Designing a minibinder for an HTH marR-type domain-containing protein

Target sequence: MLEKLERELMLLSRHQVLARRERDPERLDRSAYLLLCRIDTQGPMSIGQLADAFGLDTSTVNRQTAALLRCGLAERVMDPDGGTARKLRITDEGGRRLRADREINRSCLAEVVADWSPEEVRQLEDALARLNRSAEAVEGRHWPRTEEEGACGSQGGSHPGQRSE

Starting minibinder: SLSELQDEFFDYYWDLVDEFGFEDEDDIDFIEDYADRLYDYAFIYGSSDFDFDFSEADGYSDNVVDFVIEFYDFFVWFYNNVIKNR

All structures and binding effects described here come from computation rather than measurement.

The first design changes the binder by E32S/Y39F, and the predicted result is a large impairment of binding. Both positions lie in helix 2. Glu32 forms salt bridges with the target's Arg63 and Arg70, whereas serine only grazes Arg63. Phenylalanine lacks the hydroxyl of Tyr39 and loses the hydrogen bond to the target's Asp57, keeping only its packing against Ser59. The pose shifts, and the starting sequence remains the working design.

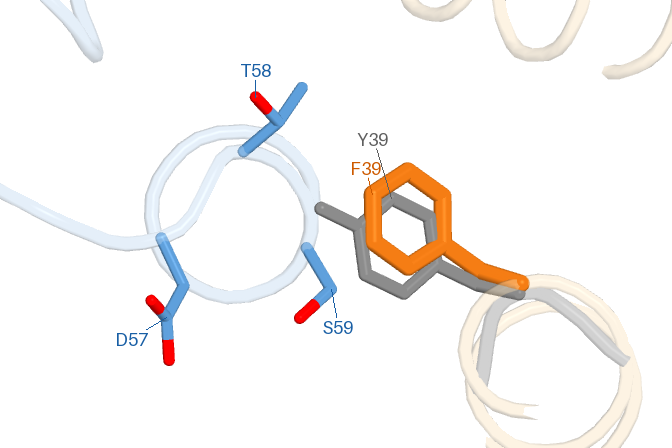
Y39F near target residues Asp57, Thr58 and Ser59, with the old side chain gray, the new one orange and the target's residues blue. These views use one predicted model apiece and draw its polar contacts as dashes; the description keeps to bonds found in a majority of the models.

Given D11L/D33T, the variant is expected to fall far short of the working design. Asp11, in helix 1, pairs with the target's Arg76 and hydrogen bonds to its Arg86 backbone; a leucine side chain can do neither. Asp33, in helix 2, only brushes the target's Arg63. No reliable complex emerges, so the new contacts are unknown.

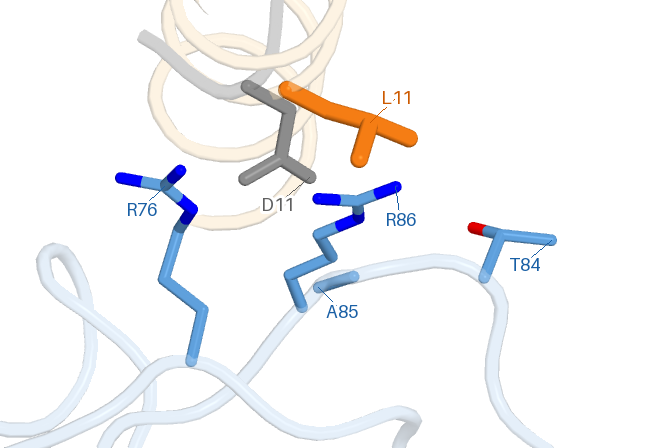
D11L beside target residues Arg76, Thr84, Ala85 and Arg86.

Introducing D15I/E32N is predicted to lower binding sharply. Each substitution removes a negative charge: Asp15, in helix 1, pairs with the target's Arg76, and Glu32 with its Arg63 and Arg70. The variant has no dependable pose, and the two effects cannot be separated.

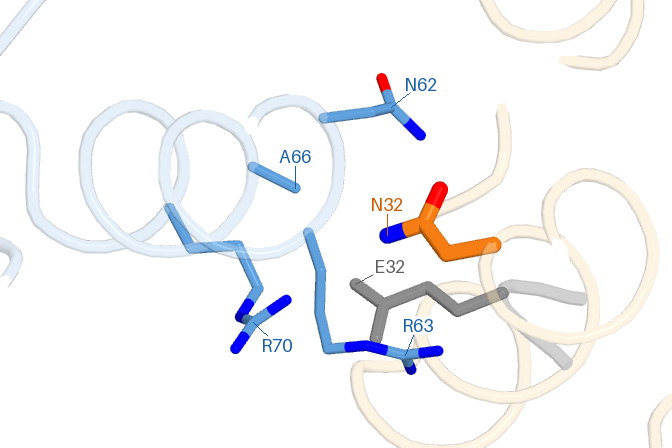
E32N beside target residues Arg63, Ala66 and Arg70.

The Q6G/D15Q variant's computed affinity decreases greatly. Gln6, in helix 1, packs against and hydrogen bonds to the target's Thr58, which glycine scarcely reaches. Neutral Gln15 gives up the salt bridge to the target's Arg76. Elsewhere, Ser3 gains contacts and Tyr39 switches its hydrogen bond from the target's Asp57 to Thr58, evidently without making up the deficit.

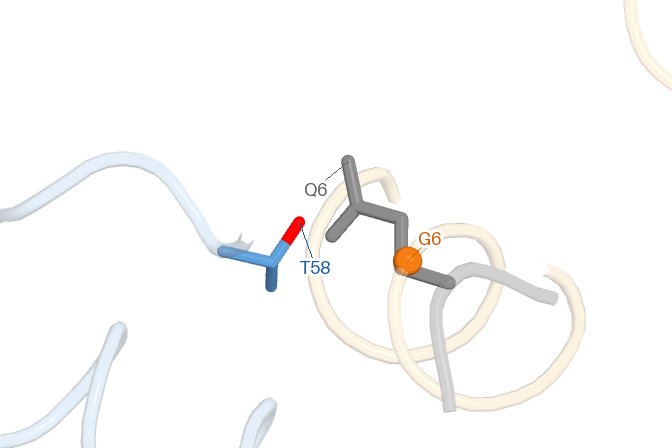
Q6G next to the target's Thr58.

For F10L/Y13R, the modelled consequence for complex formation is a large loss. Phe10, in helix 1, lies against the target's Thr58, Ser59 and Asn62, while Tyr13 hardly meets Asn62. Leucine may cover this surface less well, and arginine adds positive charge near an arginine-rich site, but with no credible pose these remain inferences.

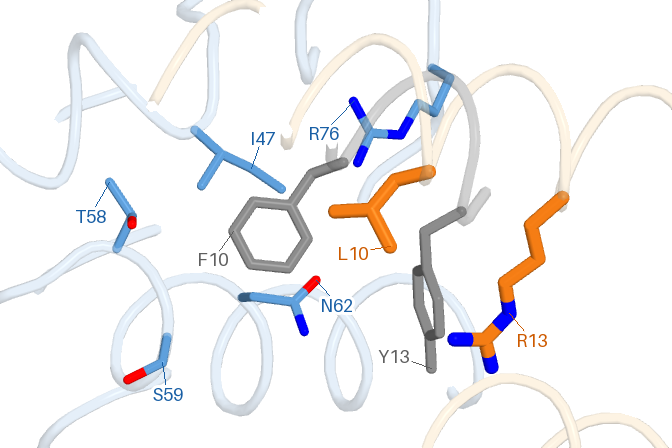
F10L/Y13R with target residues Ile47, Thr58, Ser59, Asn62 and Arg76.

Where S3R/D58E is made, predicted affinity climbs. Ser3, early in helix 1, makes only glancing contacts. The longer arginine packs against the target's Gly48 and Asp52 and forms a salt bridge with the latter. The binder's position 58, in a loop, has no lasting contact before or after, so Arg3 is the likelier cause, although it is not tested alone. This variant becomes the working design.

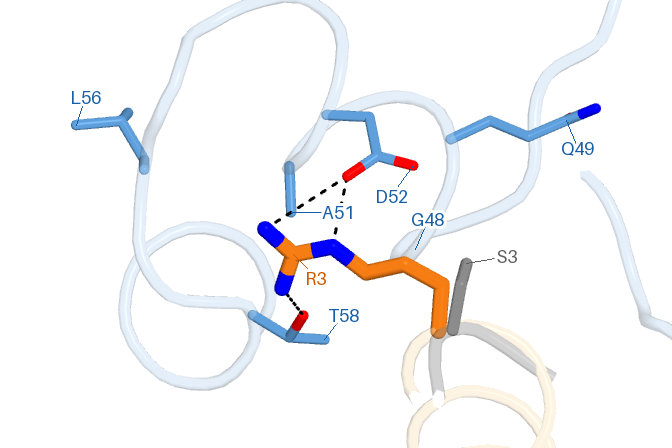
S3R among target residues Gly48, Gln49 and Asp52.

The binder is next changed by D15M/D36S, and a severe impairment is predicted. In the working design Asp15 pairs with both Arg76 and Arg86 of the target, and methionine holds neither. In helix 2, Ser36 retains a hydrogen bond to the target's Arg63 but lacks the charge that let Asp36 form a salt bridge there.

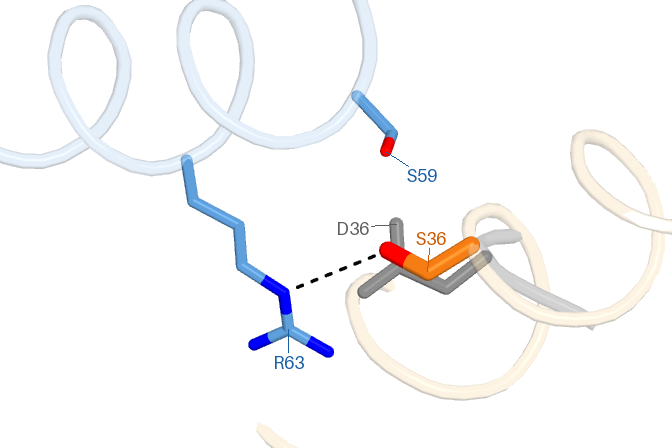
D36S facing target residues Ser59 and Arg63.

Given E32D/D33E, the variant is expected to roughly equal the working design. The shorter Asp32 keeps the salt bridge to the target's Arg70 but loses that to Arg63, which position 33 still only skims. Conserved charge and new target contacts from Asp7 and Trp14 may offset the loss. The pair is not carried forward.

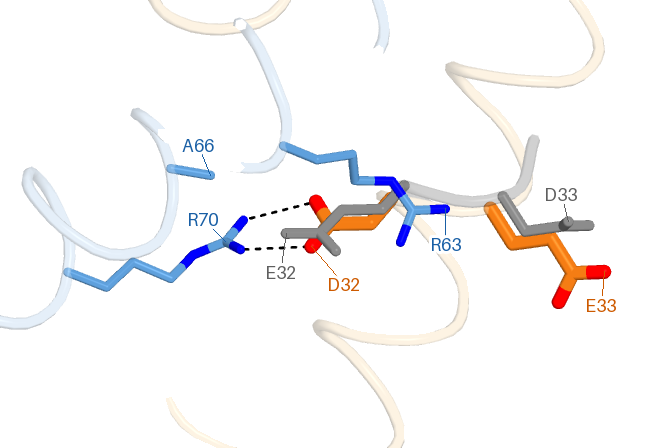
E32D/D33E opposite target residues Arg63, Ala66 and Arg70.

Introducing D11V/D15Y is predicted to lower binding drastically. These aspartates, one helical turn apart, both engage the target's Arg76 and Arg86. Valine and tyrosine offer no countercharge to the arginines, which may be why no convincing complex is found.

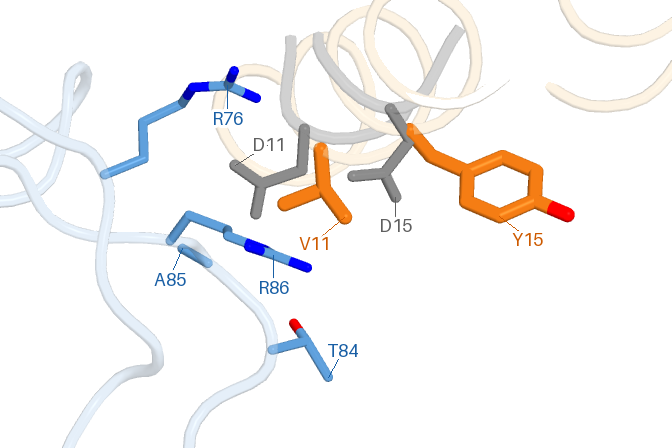
D11V/D15Y near target residues Arg76, Thr84, Ala85 and Arg86.

The D11P/E32D variant's modelled affinity decreases steeply, and its pose is uncertain. Proline removes the carboxylate facing the target's Arg76 and Arg86 and, having no backbone NH, tends to disrupt a helix. Because Asp32 is tolerated alongside Glu33, suspicion falls mainly on Pro11.

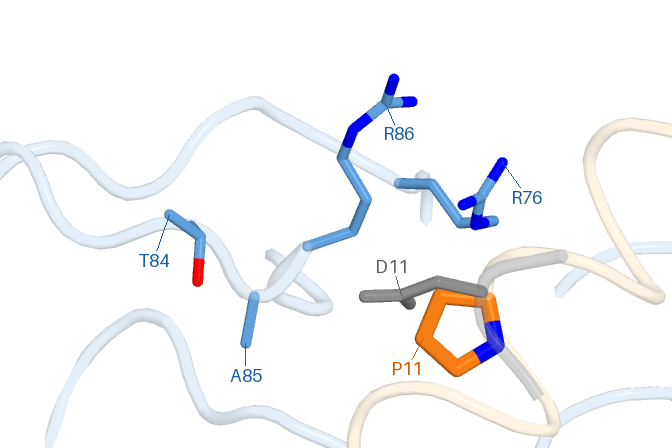
D11P, with the variant laid onto the earlier design's pose, near target residues Arg76 and Arg86.

With R3L/D11Q, the predicted consequence for complex formation is a loss, though a more moderate one. Leu3 still packs against the target's Asp52 but cannot pair with its charge. Gln11 loses the salt bridge to the target's Arg76 yet keeps the hydrogen bond to its Arg86 backbone. That polar contact may explain why a pose survives here but not with leucine, valine or proline at position 11.

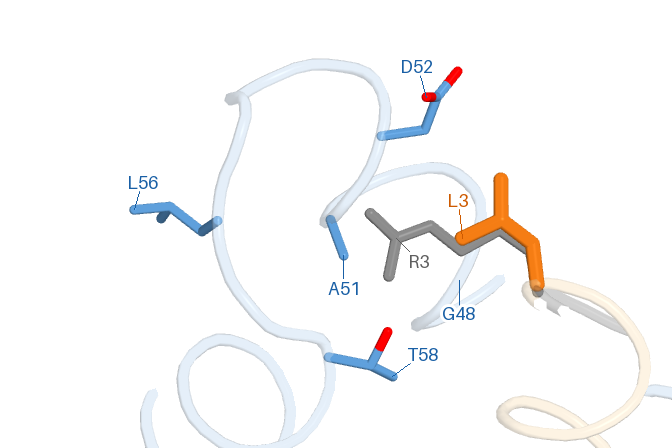
R3L beside target residues Gly48 and Asp52.

Where D15Y is made alone, computed affinity falls a long way. The salt bridges to the target's Arg76 and Arg86 disappear, and tyrosine finds no stable contact in their place. This design isolates position 15 and, in agreement with the isoleucine, glutamine and methionine variants, suggests that its negative charge matters.

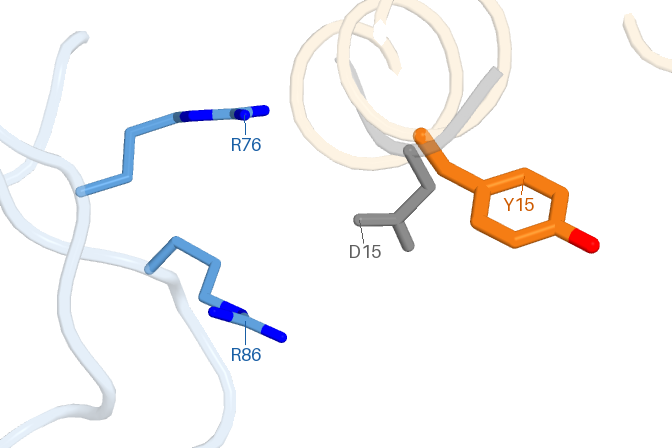
D15Y facing target residues Arg76 and Arg86.

The binder is changed by E32L, and the predicted effect is enhanced binding. Leucine gives up two salt bridges and instead packs against the target's Arg63 and Ala66. Meanwhile the binder's Asp29 pairs with the target's Arg70, and Asp33 with its Arg63. The gain probably comes from adding nonpolar contact while neighboring acids take over the charge pairing. This variant is now the working design.

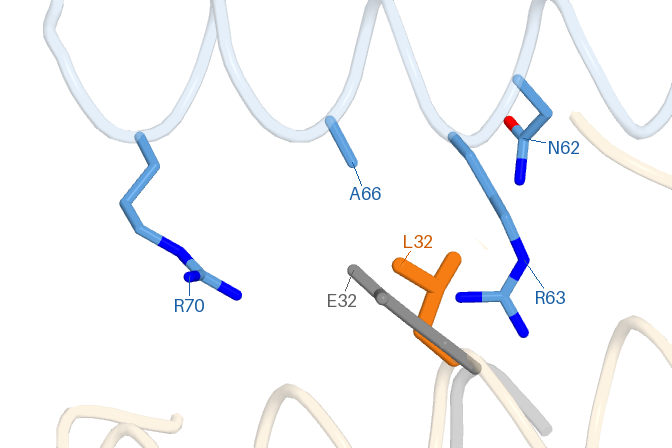
E32L among target residues Asn62, Arg63, Ala66 and Arg70.

Given Y39H, the variant is expected to bind far less well than the working design. Tyr39 hydrogen bonds to the target's Asp57 and packs against Asp57 and Ser59, whereas the shorter histidine makes only marginal contact with Ser59. Taken with the earlier phenylalanine, this suggests that the position needs both the ring and the reach of the hydroxyl.

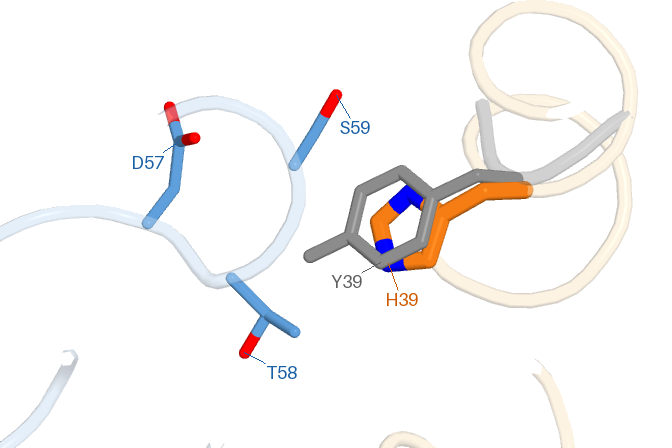
Y39H near target residues Asp57, Thr58 and Ser59.

Introducing F10I/L32I is predicted to lower binding greatly. Ile32 packs against the same target residues as leucine, but Ile10 keeps only the target's Asn62, losing Thr58 and Ser59. Tyr39 also parts from the target's Asp57. The contacts point to the missing aromatic ring, although two β-branched residues could also strain the helices.

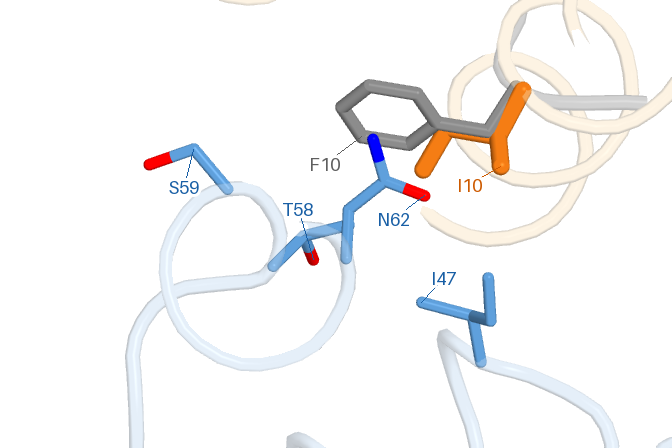
F10I with target residues Ile47, Thr58, Ser59 and Asn62.

The A42V variant's predicted affinity is essentially maintained. Neither alanine nor valine at this helix 2 position makes sustained contact with the target, so the extra bulk has little to act on. The working design keeps Ala42.

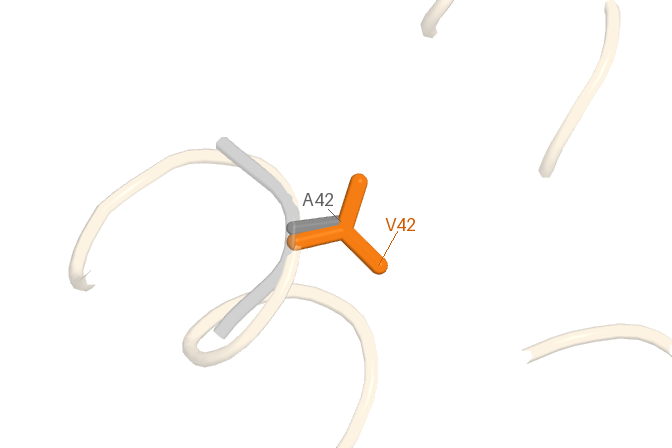
A42V, with no target residue close enough to be drawn.

For D11F/W14R, the computed consequence is a heavy loss of binding, with no trustworthy pose. Trp14, in helix 1, packs against the target's Ala66, Leu69 and Arg76 and hydrogen bonds to its Asn62. Arginine replaces that broad ring with a positive charge close to the target's own, while Phe11 cannot reproduce the hydrogen bond to its Arg86 backbone. Either change could be responsible.

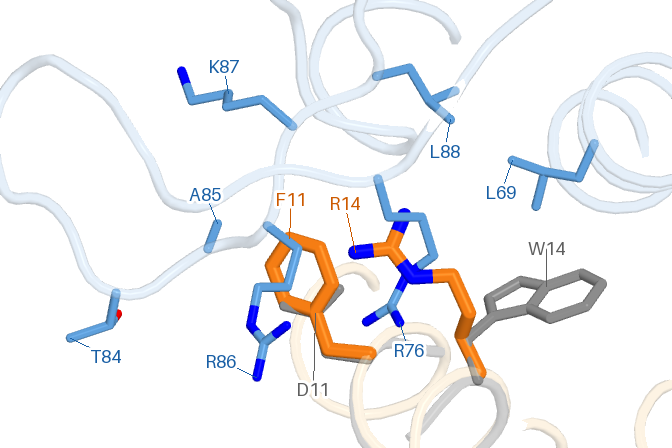
D11F/W14R, with the variant laid onto the earlier design's pose, near target residues Leu69, Arg76 and Arg86.

Where R3F/D7Y is made, predicted affinity drops steeply and the binder cannot be placed with confidence. Phe3 cannot form the salt bridge to the target's Asp52. Asp7, in helix 1, hydrogen bonds to the target's Ser46 and Gly48 backbone and packs against its Ala85, a setting that may be too tight for tyrosine.

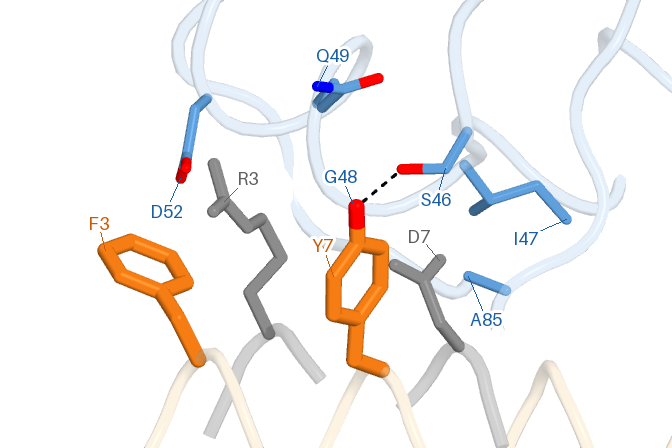
R3F/D7Y among target residues Ser46, Gly48, Asp52 and Ala85.

The best design overall carries S3R/E32L/D58E. It has a confidently modelled interface and is predicted to bind far better than the starting minibinder.

Final sequence: SLRELQDEFFDYYWDLVDEFGFEDEDDIDFILDYADRLYDYAFIYGSSDFDFDFSEAEGYSDNVVDFVIEFYDFFVWFYNNVIKNR

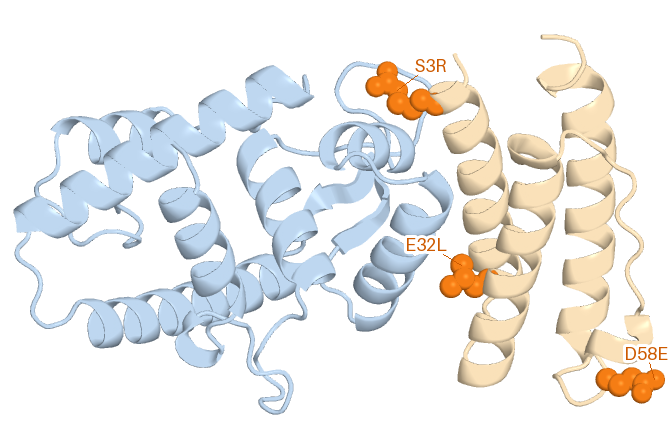
The whole final complex, with the target pale blue, the binder pale orange and the side chains that differ from the start as orange spheres.

Against this target, the predictions favor two helices that surround a few large nonpolar side chains with well-placed acids. On helix 1, Asp15 and Asp18 meet the target's Arg76, with Asp15 also reaching Arg86. Gln6, Asp7 and Asp11 supply hydrogen bonds, and Arg3 suits the target's acidic Asp52. Phe10 covers the target's Thr58, Ser59 and Asn62, and Trp14 its Ala66 and Leu69. On helix 2, the predictions favor leucine at position 32, flanked by Asp29, Asp33 and Asp36 to pair with the target's Arg70 and Arg63, and tyrosine at position 39 to reach its Asp57.

The evidence is clearest for Asp15, Leu32 and Tyr39, each tested by a single substitution; the other preferences rest on paired changes or contacts alone. The predictions argue against shrinking the interface aromatics, placing proline within helix 1, or removing an acid that faces an arginine unless the replacement packs well and neighboring acids can take over its salt bridges.